Minibinder design against a salmonid immunoglobulin V-set protein

The target is an immunoglobulin V-set domain-containing protein from the salmon family, or possibly one domain of it.

Target sequence: MWVLICTALLFSLTERATCQNKAHPAAAPAAANTYSITFSPEKITAQTGLCAVISCTFTHPANVKPTTAIWYKCPSNGKCVQHRKLIFHSKDPSKAQEGYKQRVSLLETDLTKGNCSVIINDIREKDTGMYQFRMLEGPFTYPRKMKITVTGTA

Starting binder, 64 residues: SEEAEQEIEEQMREFRKEFPPWFAEKMRKEGPGLSEEEKQQRYEQESQQAEAVARQVLEKEYGQ

Co-folded model of the target and the binder:
């Protein structure tokens, strides 16, 4: 029952996040001549009590070696610098905001593969907002934002 | 477009707030053998380089 329901949701409602997503393959090696990030999709709808997957690939110059992933949550208006909250730190989980501790994990821990995807478990209405990725070794947070909108129940 | 330029400049203001503490932490880890003058020269050089890269990334992101 559960396996069939999850499979059908993936085929029919690709804009909705499902639980138990595997890491998706990186499109290209992370090392490149510039910084870029891609979300697929850039907007998702998630339901309370379920999980949401941010599907994410990124590139960086070859002289930057990614070891540490950081994710931020911002208000829905996208004003991140003054209002962003750290929700995930791959090397120091204690830095995550209290409501996000142990709810967020990388789908692929080897950042050299260009995969920045995360799963957010136990989705809550307060998770609605914009999300940004940063690798600690880079000089700036990737500017593109991904949006999650949370609904109550199906 | 004018809307894209405004968004780029807002994001550049965010970069300028984010870069100094990041660079200070980088120098704490990588620069114990450098004089303060050498750290300042490197800051000026690296901030200019990082700003140019950040602007290039933003211009590509907003279709410029």
């Amino acid at each position: 029952m559960w396996v069939l329901i999850c499979t059908a949701l993936l085929f029919s409602l690709t804009e909705r996040a499902t639980c138990q997503n595997k890491a998706h393959p990186a499109a290209a090696p992370a090392a490149a001549n510039t910084y870029s990030i891609t979300f697929s999709p850039e907007k998702i709808t998630a339901q309370t009590g379920l999980c949401a997957v941010i599907s994410c690939t990124f590139t960086h110059p070859a002289n930057v070696k990614p070891t540490t992933a950081i994710w931020y949550k911002c208000p829905s208006n996208g004003k991140c610098v003054q209002h962003r909250k750290l929700i995930f730190h791959s090397k120091d989980p204690s830095k995550a905001q209290e409501g996000y501790k142990q709810r967020v994990s990388l789908l692929e821990t080897d950042l050299t593969k260009g995969n920045c995807s995360v799963i957010i478990n136990d989705i809550r209405e307060k998770d609605t907002g914009m999300y940004q990725f940063r690798m600690l070794e880079g000089p700036f947070t990737y500017p593109r934002k991904m949006k999650i909108t949370v609904t109550g129940t199906a | 477009s004018e809307e894209a330029e405004q968004e780029i400049e807002e994001q550049m203001r965010e970069f300028r707030k984010e870069f100094p503490p990041w660079f200070a932490e980088k120098m704490r880890k990588e620069g114990p053998g450098l004089s303060e003058e050498e750290k300042q020269q490197r800051y000026e050089q690296e901030s200019q380089q990082a700003e140019a890269v950040a602007r290039q990334v933003l211009e590509k992101e907003y279709g410029q």

The target's site is mostly loops. Y35, P139, F140 and P143 offer nonpolar surface, and V81 sits near the positively charged K79, R84 and R134. R144 and K145 add further positive charge. The binder meets this site with two helices.

All structures and effects here are predictions from a computer model, and none has been tested at the bench. Each trial is compared with the parent sequence, the best design up to that point.

Trial 1. E18P replaces a helix 1 glutamate that forms salt bridges with target R84 and R134, lies against F140 and hydrogen-bonds to T141. Predicted binding is weaker, and the parent sequence stays. The model cannot place the variant reliably. Proline probably both removes the polar contacts and disturbs the helix, since it has no backbone NH to donate.

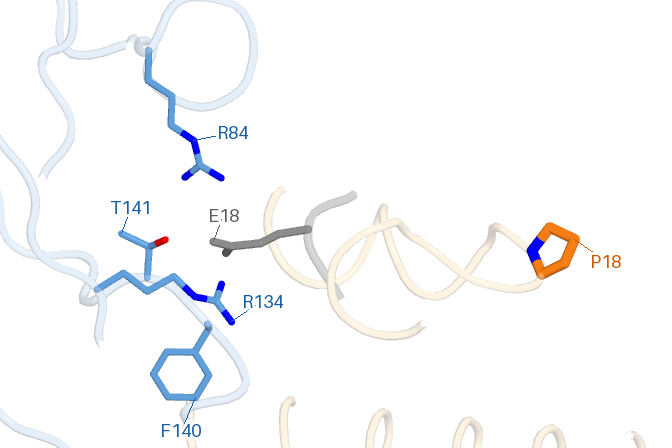
E18P overlaid on the parent's pose near target R84, R134, F140 and T141, with the old side chain gray, the new one orange and target residues blue. Only one of the repeated predictions is pictured each time, with dashes for its possible hydrogen bonds; the text counts only contacts that most of the models share.

Trial 2. E14A, F15L and E18L come together on helix 1. In the parent sequence, E14 touches target V81, F15 touches F140, and E18 pairs with R84 and R134. The set is predicted to diminish binding and is dropped. No dependable pose emerges. Removing acids beside arginines and shrinking an aromatic contact could each cost something, but their effects cannot be separated.

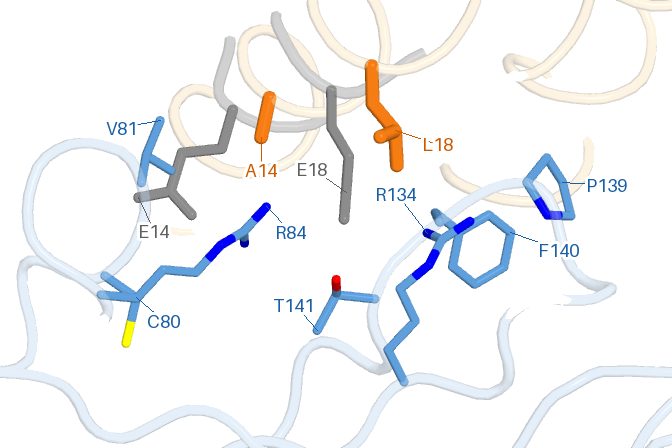
E18L and E14A with target V81, R84, R134 and F140.

Trial 3. Q11E changes a helix 1 glutamine that only grazes target P143 and K145. The result is a predicted gain, and Q11E enters the parent sequence. E11 rests against V81 and forms a salt bridge with R84, so the added charge probably suits this basic patch. Binder F15 also gains contact with P139, V57 with F140 and E61 with P143, while E18 loses its R134 salt bridge and its hydrogen bonding to T141.

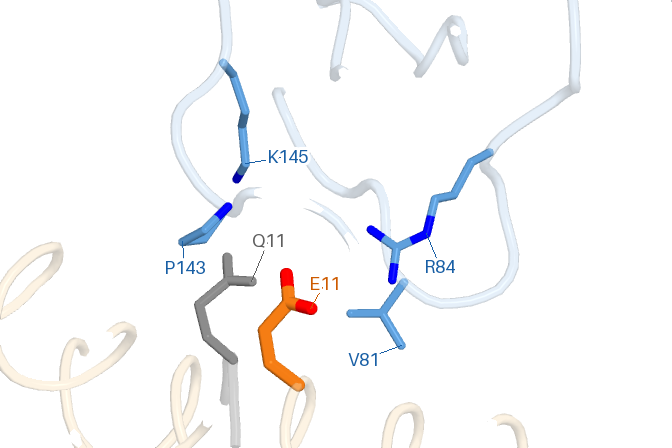
Q11E with target V81, R84, P143 and K145.

Trial 4. E61M replaces a helix 2 glutamate that lies along target P143 and R144 and forms a salt bridge with R144. Predicted binding is about the same, so the parent sequence is kept. M61 touches both residues without the charge pair, while binder E11 and E18 gain salt bridges with K145 and R134. A flexible, unbranched side chain seems able to stand in for glutamate, perhaps helped by those shifts.

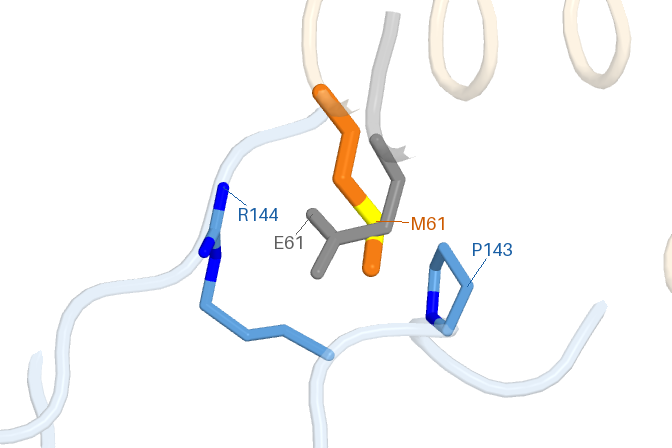
E61M with target P143 and R144.

Trial 5. E61P puts proline in place of the same glutamate beside target P143 and R144. By the model, this variant is far less likely to bind, and it is set aside. P61 hardly reaches R144, and binder F15 and V57 lose their contacts with P139 and F140. Methionine loses those too, so the likelier causes are proline's short reach and its disruption of the helix end.

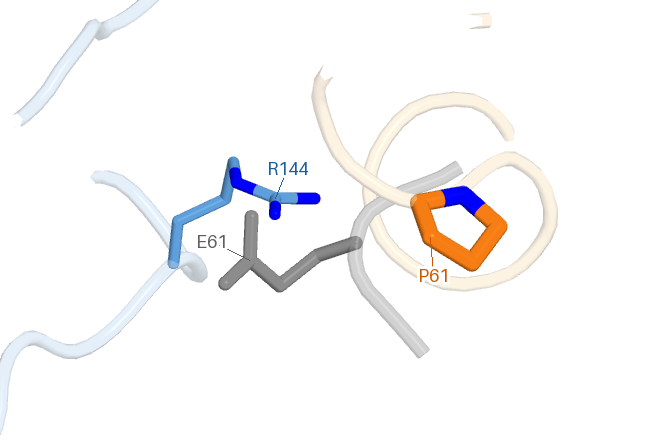
E61P beside target R144, with the parent overlaid on the variant's pose.

Trial 6. W22P replaces a helix 1 tryptophan that covers target E137, G138 and P139 and hydrogen-bonds to the backbone of L136 and G138. A large predicted loss follows, and W22 stays. The model finds no trustworthy arrangement of the complex. Proline offers neither the broad ring nor its NH donor, and it may also distort the helix.

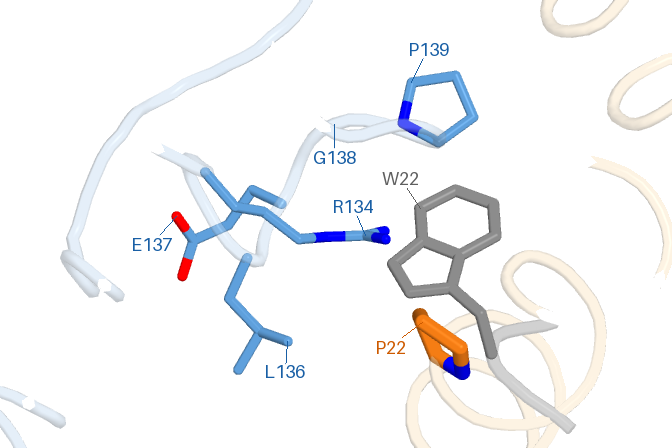
W22P overlaid on the parent's pose beside target R134 and L136 to P139.

Trial 7. V53W, A54V and E61Q all fall on helix 2, where V53 touches target Y35 and F140, A54 touches F140, and E61 pairs with R144. Predicted binding is much weaker, and none is kept. W53 hydrogen-bonds to the Y35 backbone and extends to P143, V54 still meets F140, and Q61 only brushes P143 and R144. Extra bulk around F140 may displace the helix, though no single replacement can be blamed.

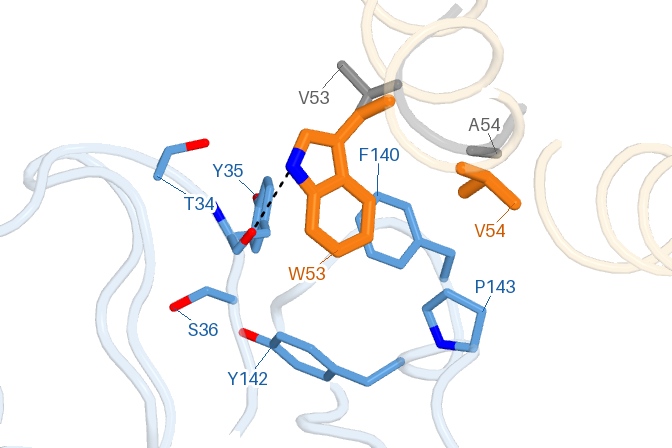
V53W and A54V with target Y35, F140 and P143, the parent overlaid on the variant's pose.

Trial 8. W22V puts valine in place of the tryptophan that lies over the target's L136 to P139 loop. This is predicted to diminish binding, so the parent sequence stands. V22 touches only L136, without hydrogen bonding, while binder F15 loses F140 and both F19 and A50 lose P139. Because valine also falls short, the proline result probably reflects more than helix damage: the tryptophan itself seems to anchor the binder.

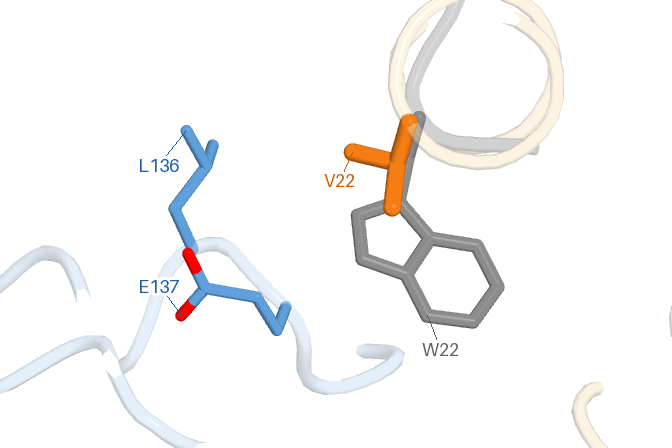
W22V with target L136 and E137, the parent overlaid on the variant's pose.

Trial 9. F15Q, P32Q and E61D are combined. Binder F15 lies against target P139 and F140, P32 is a loop residue with no lasting target contact, and E61 meets P143 and R144. The model predicts a large loss, and the set is discarded. Q15 trades the nonpolar contacts for a hydrogen bond to the T141 backbone, and Q32 stays off the target. D61 keeps the R144 salt bridge but leaves P143. Lost nonpolar contact is a plausible cause, although the replacements are not tested separately.

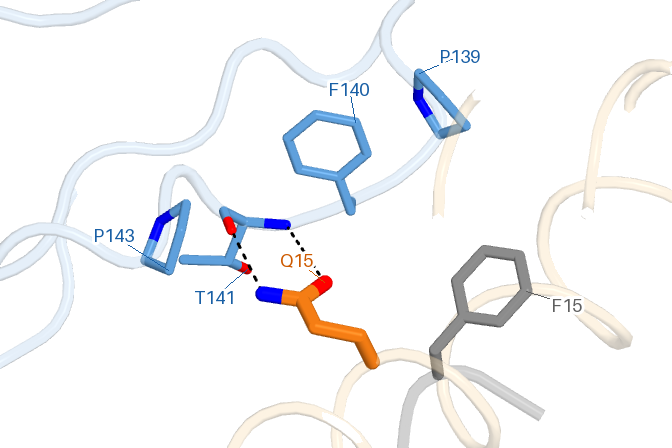
F15Q with target P139, F140, T141 and P143.

Trial 10. E61W swaps the glutamate beside target P143 and R144 for tryptophan. The variant is much less likely to bind, by the model, and E61 remains. W61 contacts S36, I37 and R144 but leaves P143. Since methionine is tolerated, the lost charge alone is an unlikely explanation, and the rigid ring probably fits this spot poorly.

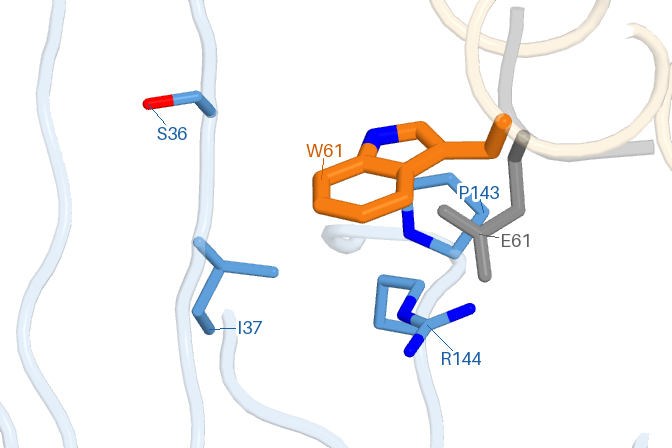
E61W with target S36, I37, P143 and R144.

Trial 11. F19Y adds a hydroxyl to a helix 1 ring that rests on target P139. The replacement is predicted to boost binding and joins the parent sequence. Y19 keeps the same contact, an aromatic ring against proline, which is a common favorable pairing. No new interaction appears, so the contacts do not explain the gain.

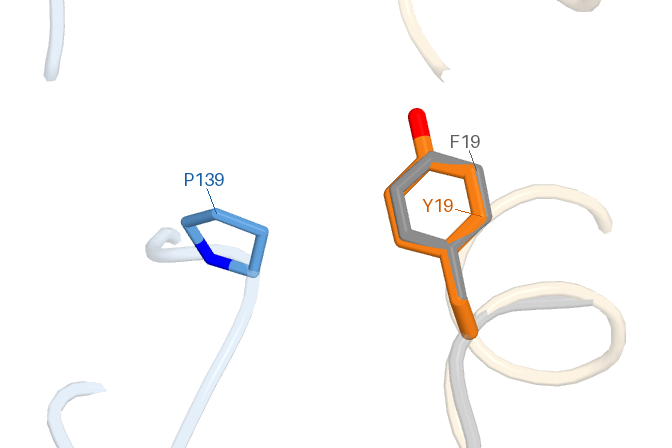
F19Y with target P139.

Trial 12. E7D, E18Q and V57L span both helices. In the parent sequence, E7 pairs with target K79, E18 pairs with R84, and V57 touches F140 and P143. Predicted binding is stronger, and all three are carried forward. D7 keeps the K79 salt bridge, Q18 hydrogen-bonds to R134 and the P139 backbone, and L57 keeps valine's partners. Glutamine's amide can both donate and accept hydrogen bonds, and leucine may fill the space better while favoring a helix, but the credit cannot be divided.

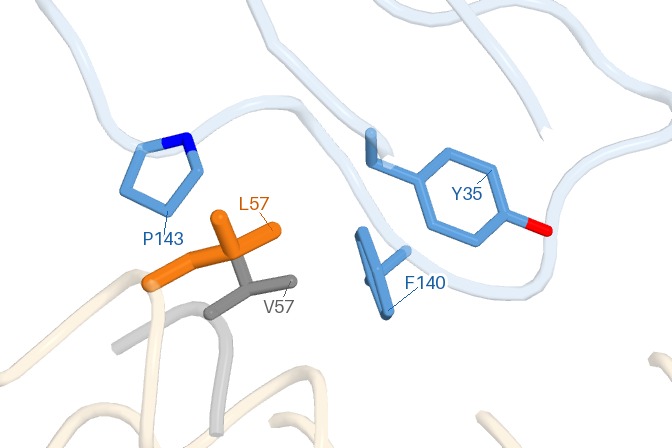
V57L with target Y35, F140 and P143.

Trial 13. V53E places an acid on helix 2 where valine touches target Y35 and F140. Predicted binding is essentially unchanged, and V53 is retained. E53 touches the same rings, perhaps using its carbon chain while its charge stays in solvent.

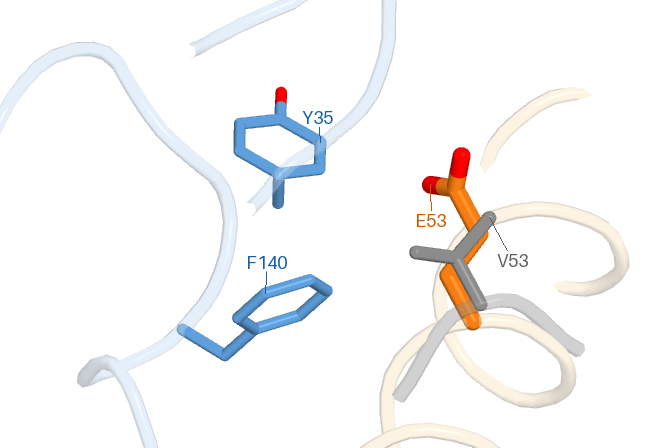
V53E with target Y35 and F140.

Trial 14. E10L, E11Y and L57I are made together. Binder E10 and E11 both touch target V81, E11 also pairs with R84, and L57 lies against F140 and P143. The outcome is a large predicted loss, leaving the parent sequence in place. The variant's pose is too uncertain to interpret. Removing acids from beside the basic patch would fit the lesson of trial 3, though isoleucine's different branching may contribute.

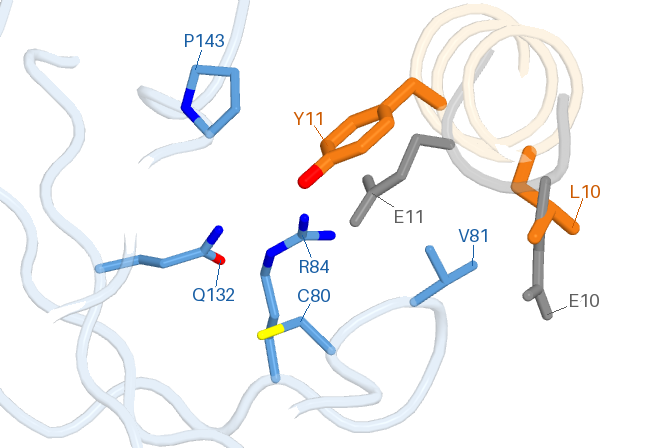
E11Y and E10L overlaid on the parent's pose near target V81, R84 and P143.

Trial 15. D7E and L57V restore starting residues, and E61D shortens an acid. Beforehand, D7 pairs with target K79, L57 touches F140 and P143, and E61 pairs with R144. By the model, the variant is less likely to bind, and it is not adopted. E7 leaves K79 and only skims K145, while V57 touches Y35, F140 and P143. D61 stays against P143 and R144 without a salt bridge. The lost charge pairs may matter, but no one replacement is isolated.

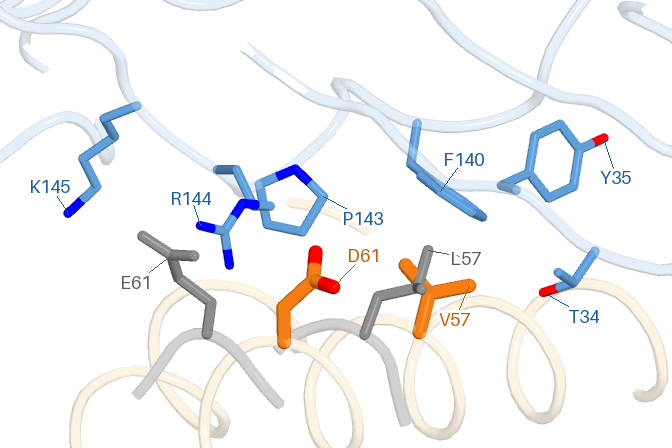
L57V and E61D with target Y35, F140, P143 and R144.

Trial 16. E61K reverses the charge of the residue that lies along target P143 and pairs with R144. Predicted binding is far weaker, and the replacement is rejected. K61 sits close to the target's K145, and binder Y62 loses its hydrogen bond to that lysine. Repulsion is the likely reason, given that neutral methionine is tolerated here.

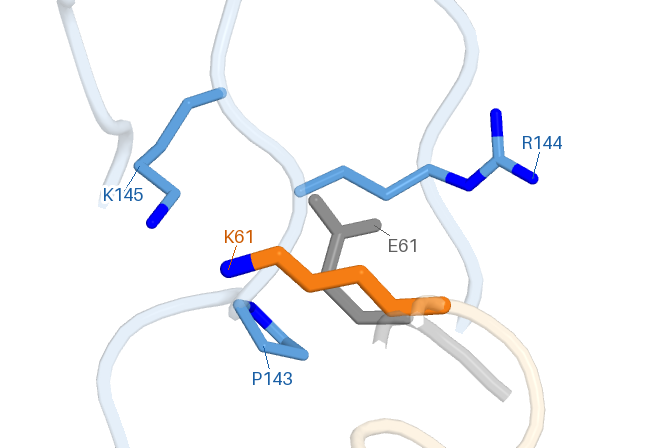
E61K with target P143, R144 and K145.

The best design overall comes from trial 12 and carries E7D, Q11E, E18Q, F19Y and V57L. Its predicted binding is far stronger than that of the starting binder, and the model is confident in its interface.

Final sequence: SEEAEQDIEEEMREFRKQYPPWFAEKMRKEGPGLSEEEKQQRYEQESQQAEAVARQLLEKEYGQ

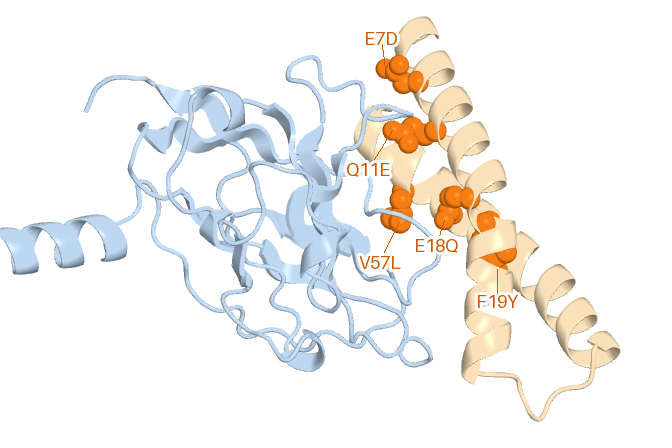
The whole final complex, with the target pale blue, the binder pale orange and the side chains that differ from the start as orange spheres.

For this target, the predictions favor a nonpolar center flanked by acids. Binder W22 supplies a broad ring and hydrogen bonding to the target's L136 to P139 loop. F15 and Y19 set aromatic rings against P139, with tyrosine preferred at 19. On helix 2, A50, V53, A54, L57 and L58 cover target Y35, P139, F140 and P143 with small or medium side chains, and position 53 also accepts glutamate.

Around that center, the predictions favor glutamate at binder position 11 for target R84, and the best design has D7 facing K79 and a polar Q18 bonding to R134. Position 61 does best with glutamate or methionine along P143 and R144. The modelled results argue against proline at 18, 22 or 61, valine at 22, and tryptophan or lysine at 61. With less certainty, since these changes come in groups, they also discourage removing F15's ring, adding bulk at 53 and 54, and making helix 1's interface acids nonpolar.